# Side-chain changes in a minibinder against a thioredoxin family protein

The target is a thioredoxin family protein from Pseudomonadota, possibly a single domain of it.

Target sequence: MTVKVQVISQQPPGGRCNLYAGYAEALARQFGVEAEIVYSETRNAHGEGFPSLWLNGVALQPEDGLILMPADITAALDGMGISGAQVQGLAEALDAPLERMMEQAGKGGG

Starting binder: MSREDVRRILEEEHDRIVRERIRKYGPEPYASASFRSEWSIVKYLFRGAGPNPTEEDAEKIIKAGVELIEFKLDMLLKRHLRRLAQ

A model of the two together, with the target as the first chain:
């Protein structure tokens, strides 16, 4: 099974773009593939184009919120029939990018 | 609903969930828990909504905030359990 991983980034540097790139790196390592990251110059498009993570040509969307969570990704893979041994250790690998984002945000203090 | 109202709602929810987790797992994992990183991320993600977001935007912000709260508290519990396993 070959999993294709893409991130389409459409926002200024930082934030969700870095998070979704971290998810893509974890997925690429898990499945032995290369992740593709495509940057879009749509910042003059008002509210158009949020960063998106694509698996096998399918855009993953957060079900109830505006940020894709690690559990959303594993749920999407499960819906594609990718589970069990194929995803061993992946949940922890997907948590790491969000943990890093949370840690950095805590240091900055708002 | 104002941005300050959203912060207050999320902080109250954070504190409620922490109390529930203390009941389940004890106070030690949560000794340093604070509503800081979640609000910092939420502020950044929703900076375009301004100080007086629409009701729809406020609901989305609160939902995202709760997801981040739950994630961080799970992270704290996991870290604590790893320390105990050493």
């Amino acid at each position: 099974m070959t999993v294709k991983v893409q991130v389409i980034s459409q926002q200024p540097p930082g934030g969700r773009c870095n998070l979704y790139a971290g998810y893509a790196e974890a997925l690429a390592r898990q499945f032995g593939v290369e992740a593709e990251i495509v940057y879009s110059e749509t910042r003059n498009a008002h509210g158009e184009g949020f960063p998106s993570l694509w698996l096998n040509g399918v855009a993953l969307q957060p079900e109830d919120g505006l940020i894709l969570m690690p559990a959303d990704i594993t749920a999407a893979l499960d819906g594609m029939g990718i589970s069990g041994a194929q995803v061993q250790g992946l949940a922890e690998a997907l948590d790491a990018p969000l943990e890093r984002m949370m840690e950095q945000a805590g240091k900055g203090g708002g | 609903m104002s941005r300050e109202d959203v912060r207050r709602i999320l902080e109250e929810e954070h504190d409620r969930i922490v109390r529930e987790r203390i009941r389940k797992y004890g106070p030690e994992p949560y000794a340093s828990a604070s509503f800081r990183s979640e609000w910092s991320i939420v502020k950044y993600l929703f900076r375009g909504a301004g100080p007086n977001p629409t009701e729809e935007d406020a609901e989305k912000i609160i939902k995202a905030g709760v997801e981040l709260i739950e994630f961080k508290l799970d992270m704290l519990l996991k870290r604590h359990l790893r320390r105990l396993a050493q």

All structures and binding outcomes here are a computational model's predictions, not measurements.

## L68K and F71E

Do L68K and F71E improve predicted binding over the start? No, it gets worse. In the binder's third helix, Leu68 rests on target Met102, and Phe71 lies against target Met69, Asp95, Leu98, Glu99 and Met102. Neither replacement holds a lasting contact, and the binder docks differently. Charged groups probably suit this largely nonpolar patch poorly. The start remains the working design.

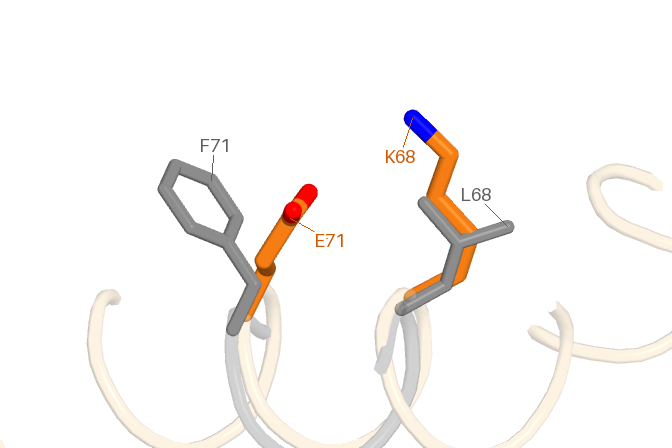
F71E and L68K, with the old binder laid onto the new pose and no target residue near enough to draw; close-ups show old side chains gray, new ones orange and target residues blue. Only one of the repeated predictions is pictured each time, with dashes for its possible hydrogen bonds; some don't hold up in repeat predictions, and the text doesn't count them.

## I41F and F71L

What would you expect from I41F with F71L? Expect much weaker binding. Ile41, in the binder's second helix, sits against target Met101, Met102 and Ala105, sharing Met102 with binder Phe71. The variant cannot be placed reliably, so its contacts are unknown. Both replacements are hydrophobic, which suggests that shape matters too.

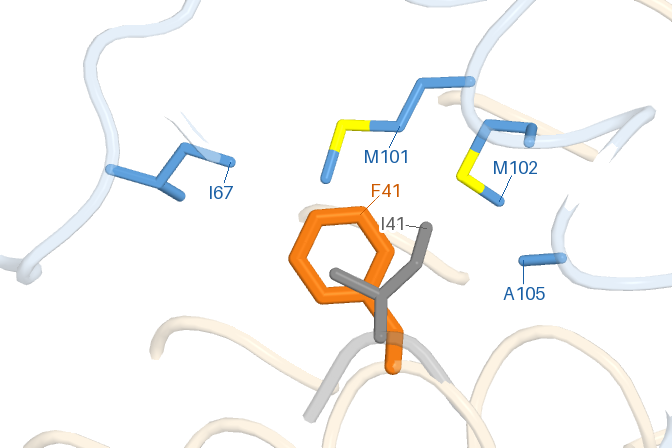
I41F, with the variant laid onto the earlier pose, beside target Ile67, Met101, Met102 and Ala105.

## F71R

Is the F71R variant predicted to be a poorer binder than the working design? Yes, far poorer. Binder Arg71 still reaches target Met69 and Leu98 but loses Asp95, Glu99 and Met102, forming no salt bridge with either acid. A flexible, charged side chain apparently cannot replace the broad nonpolar face of the ring.

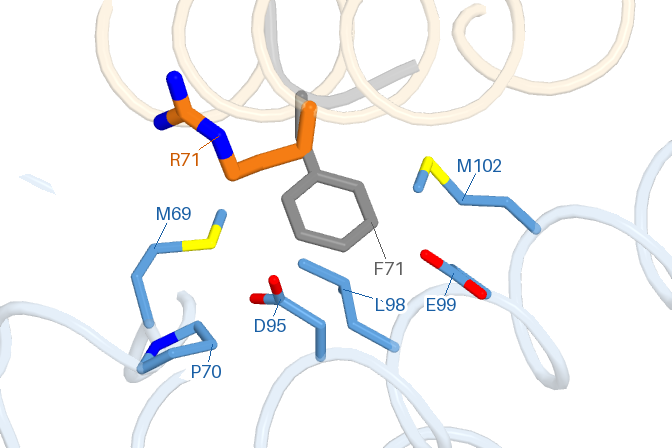
F71R among target Met69, Asp95, Leu98, Glu99 and Met102.

## S37W

Is the S37W variant a stronger binder in the model? No, much weaker. Ser37, in the binder's second helix, touches target Met102 and Ala105, and tryptophan adds Leu98 and Met101. Contacts also appear along the target loop at Glu63, Asp64 and Leu66, but binder Glu38 and Ile41 lose target Met102, and binder Ser40 loses target Ala105. The bulky ring may wedge its own helix out of place.

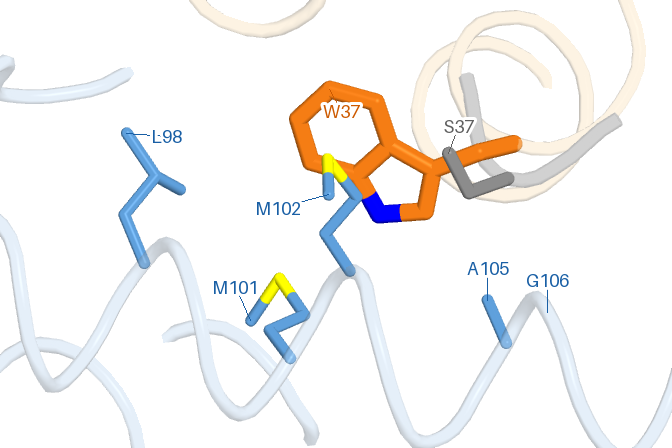
S37W beside target Leu98, Met101, Met102 and Ala105.

## S37G and K63A

Do S37G and K63A make the binder hold the target better? No, predicted binding falls. Binder Gly37 only grazes the target helix, while Ala63, in the binder's third helix, gives up the lysine's salt bridge to target Asp64. Binder Glu67 also ends up near that like-charged aspartate. Lost packing, glycine's flexibility or poorer charge pairing could each contribute.

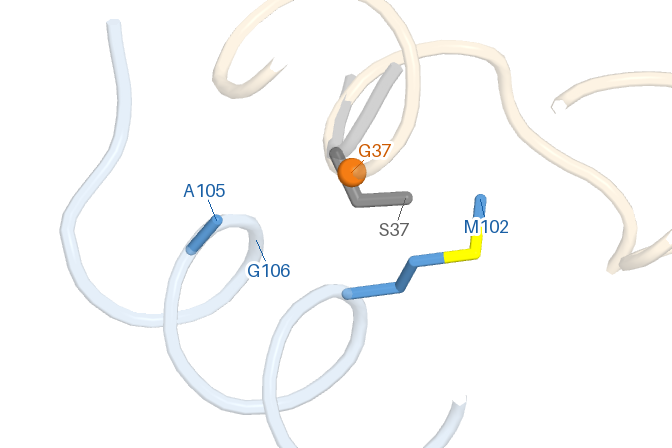
S37G near target Met102, Ala105 and Gly106.

## I41M and F71V

What should happen with I41M and F71V together? Expect a large loss of binding. The model finds no dependable arrangement for the complex. At binder position 71, valine is probably too short to span target Met69 and Met102, while methionine at 41 is floppier than isoleucine. Their separate costs are unknown.

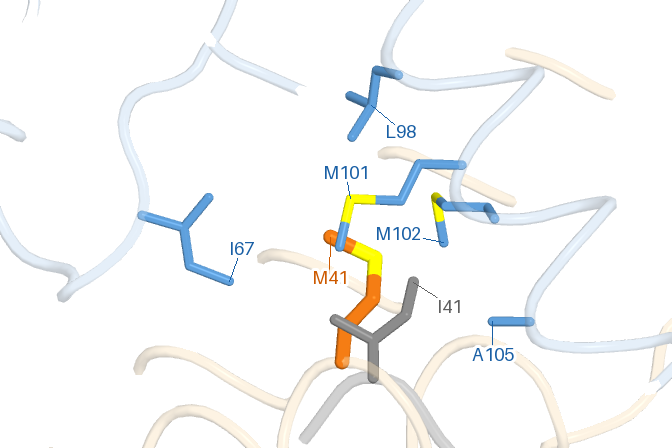
I41M with target Ile67, Leu98, Met101, Met102 and Ala105.

## L68I and D74R

Is the variant with L68I and D74R a poorer binder than the working design? No, it is predicted to be better. Binder Ile68 keeps leucine's contact with target Met102 and adds Met69. Farther along the third helix, Asp74 has no regular partner, whereas Arg74 forms a salt bridge with target Asp95. Both the packing and the charge reversal plausibly help, though neither is tested alone. This variant becomes the working design.

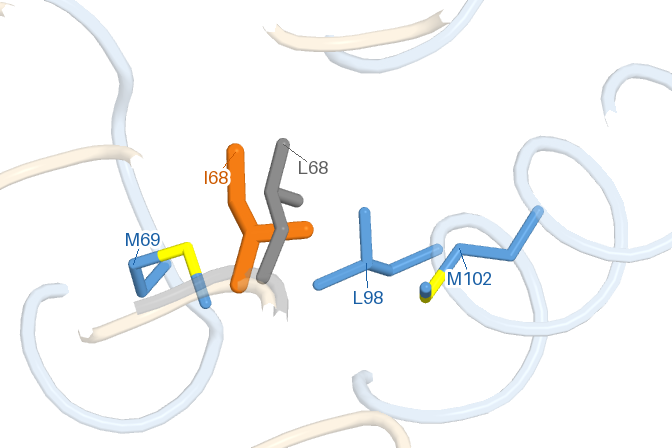
L68I beside target Met69, Leu98 and Met102.

## E67R

Does adding E67R give a stronger binder? Yes, the prediction is stronger. Glu67, in the binder's third helix, lies against target Met69 and the similarly charged Asp64. Arginine retains that packing and forms salt bridges with target Glu63, Asp64 and Asp72, probably turning repulsion into attraction. Binder Tyr44 also gains contact with target Gly15 and a hydrogen bond to the backbone of target Arg16. E67R joins the working design.

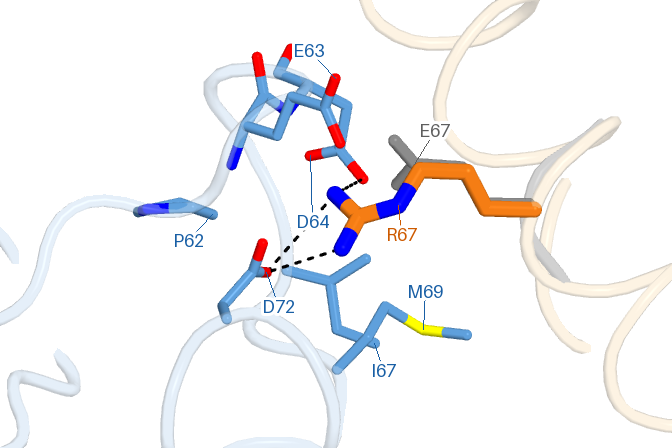
E67R among target Glu63, Asp64, Met69 and Asp72.

## S37M and R67Y

Do S37M and R67Y raise predicted binding? No, it drops sharply. Binder Tyr67 meets target Met69, Pro70 and Ala71 and hydrogen-bonds to the Ala71 backbone, but the arginine's salt bridges are gone. Binder Met37 keeps target Met102 and loses Ala105. Removing the positive charge is a likely cost, although extra bulk at position 37 may also hurt.

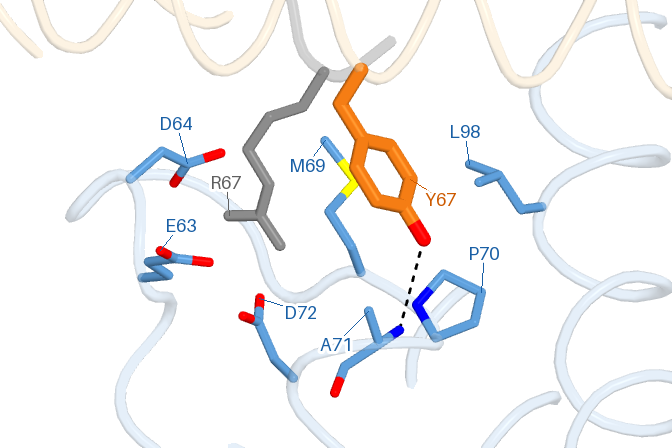
R67Y with target Glu63, Asp64, Met69, Pro70, Ala71 and Asp72.

## S40N

What would you expect if S40N were applied? Expect roughly unchanged binding. At this position in the binder's second helix, serine and asparagine both touch target Ala105 and hydrogen-bond to its backbone, so they appear to do the same job. Binder Tyr44 loses its Gly15 contact and Arg16 hydrogen bond on the target at no evident cost. The working design keeps Ser40.

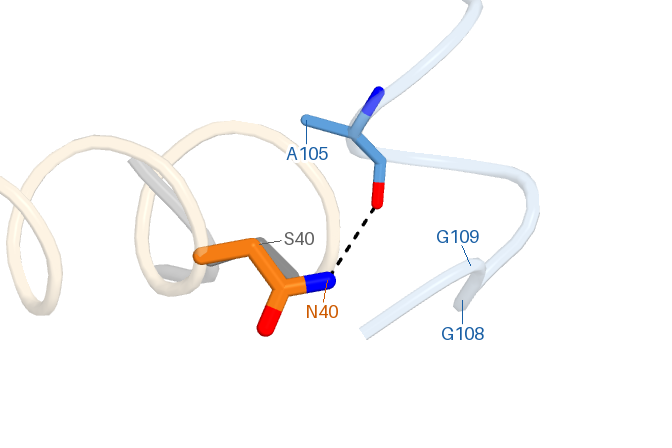
S40N near target Ala105, Gly108 and Gly109.

## R36K

Is the R36K variant a poorer binder? No, it is computed to be equivalent. Arg36, in a binder loop, only brushes target Gly110, and lysine is similarly marginal at target Gly106. Keeping the charge at a peripheral position probably alters little, although binder Lys78 loses a salt bridge to target Glu92. The change is not carried forward.

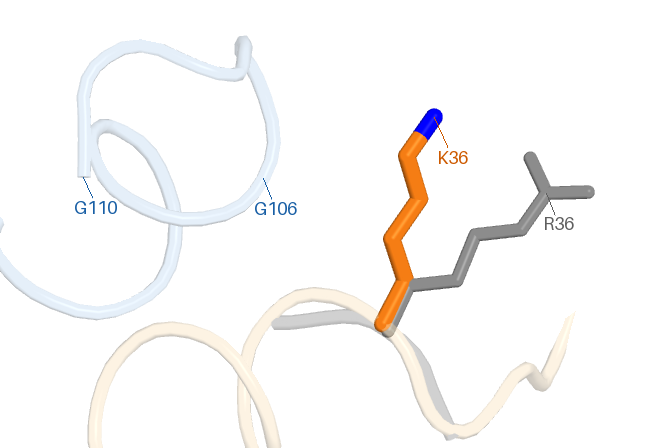
R36K near target Gly106 and Gly110.

## I41Y and F71Y

Is the variant with I41Y and F71Y a stronger binder than the working design? No, it is predicted to be far weaker. Binder Tyr41 retains target Met101 and Ala105, and binder Tyr71 lies on target Met69, Pro70 and Leu98, but neither reaches Met102. Binder Ser37 and Glu38 lose that target methionine too. Added bulk and hydroxyl groups probably fit this nonpolar surface badly, though neither change can be blamed alone.

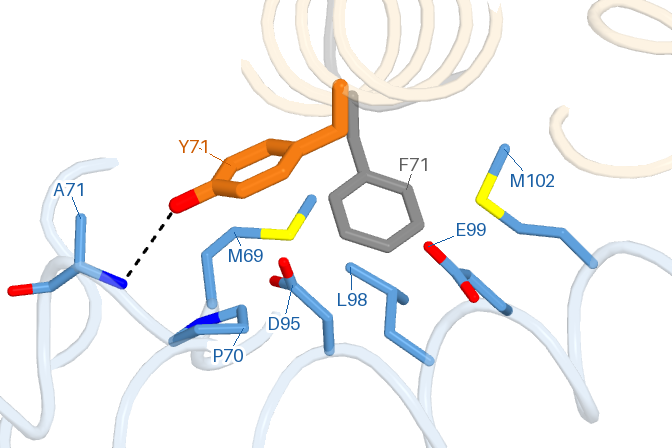
F71Y among target Met69, Pro70, Leu98 and Met102.

## I68W

Does I68W improve binding? No, modelled binding is much worse. Binder Trp68 keeps target Met102 and adds Leu98, while the binder's second helix changes partners: Ser37 and Glu38 leave target Met102, and Ile41 reaches target Gly106. The large ring may crowd the center of the interface, but the contacts alone do not establish the cause.

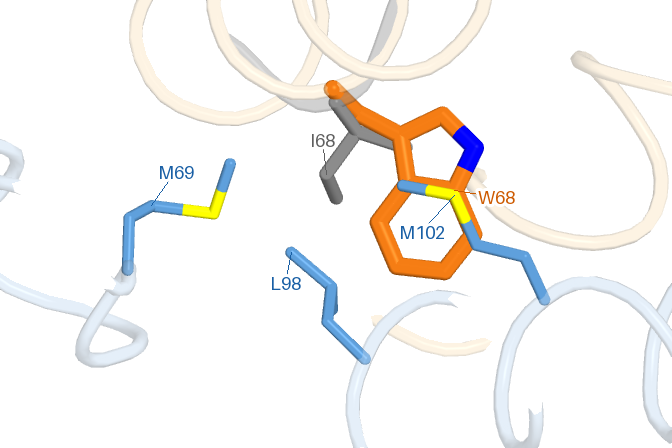
I68W beside target Met69, Leu98 and Met102.

## K72L

What would K72L do? Expect binding to stay about the same. In the binder's third helix, leucine leans on target Met102 as lysine does, suggesting that a hydrocarbon stretch is enough here. Binder Ser37 and Glu38 again lose target Met102, while binder Tyr44 gains target Ala105, Gly108 and Gly109. Those losses therefore need not bring a penalty. Lys72 stays in the working design.

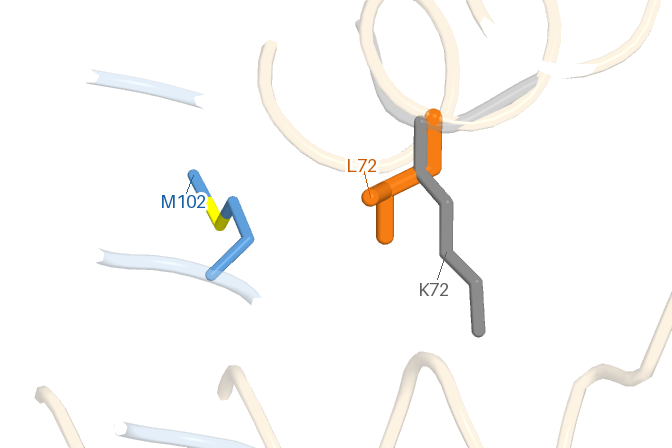
K72L next to target Met102.

## S40Y and R82H

Is the variant with S40Y and R82H a poorer binder? No, the model rates it about equal. Binder Tyr40 trades the hydrogen bond to target Ala105 for wider contact across Ala105, Gly108 and Gly109, where the end of the target chain seems to leave room. Late in the binder's third helix, His82 gives up only a glancing contact with target Glu92. Neither change is kept.

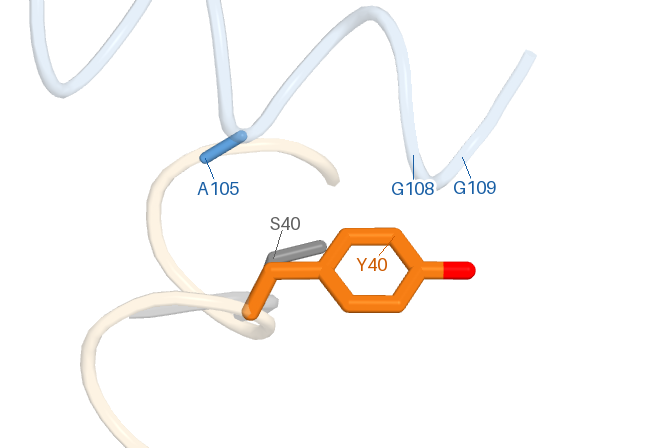
S40Y beside target Ala105, Gly108 and Gly109.

## R79K

Is the R79K variant a stronger binder? No, predicted binding is equivalent. Arg79, in the binder's third helix, forms salt bridges with target Glu99 and Glu103, which the shorter lysine hardly reaches. The contacts do not explain why this costs so little; these bridges may be exposed to water, which would weaken them. The working design is unchanged.

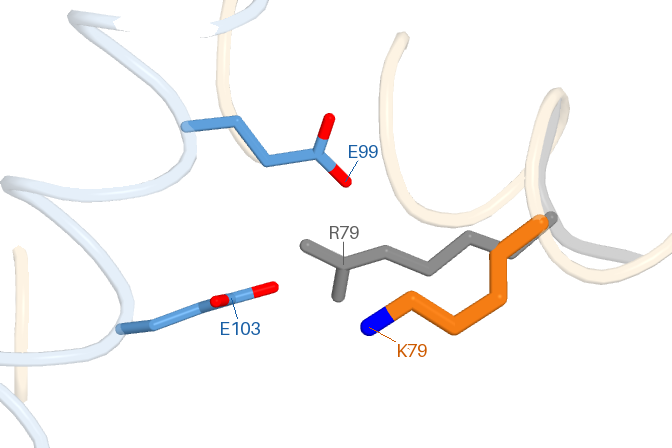
R79K near target Glu99 and Glu103.

## What this target wants from a binder

The best design overall carries E67R, L68I and D74R, and is predicted to bind far better than the start, with a confidently modelled interface.

Final binder: MSREDVRRILEEEHDRIVRERIRKYGPEPYASASFRSEWSIVKYLFRGAGPNPTEEDAEKIIKAGVRIIEFKLRMLLKRHLRRLAQ

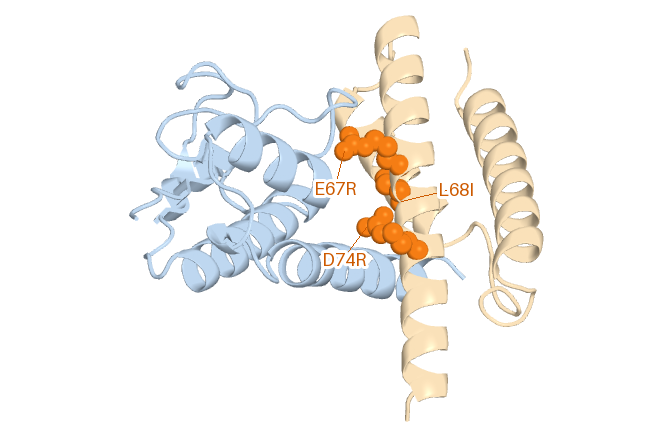
The final complex, with the target pale blue, the binder pale orange and the side chains changed by E67R, L68I and D74R as orange spheres.

The predictions favor a closely fitted hydrophobic center, with binder Ile41, Ile68 and Phe71 covering the target surface formed by Met69, Leu98, Met101 and Met102. Every variant that replaces Phe71 fares worse. The case for Ile41 is less direct, since it changes only alongside Phe71.

Around that center, they favor positive side chains facing the target's acids. Binder Arg67, against target Glu63, Asp64 and Asp72, has the clearest support. Binder Arg74, against target Asp95, shares its credit with Ile68. Serine is the best residue tried at binder position 37, while positions 36, 40, 72, 79 and 82 tolerate the replacements tested without gain.

The predictions argue against charge in the hydrophobic center, an acid at binder position 67, and tryptophan at 37 or 68, where the larger side chain touches more of the target yet gives much weaker computed binding.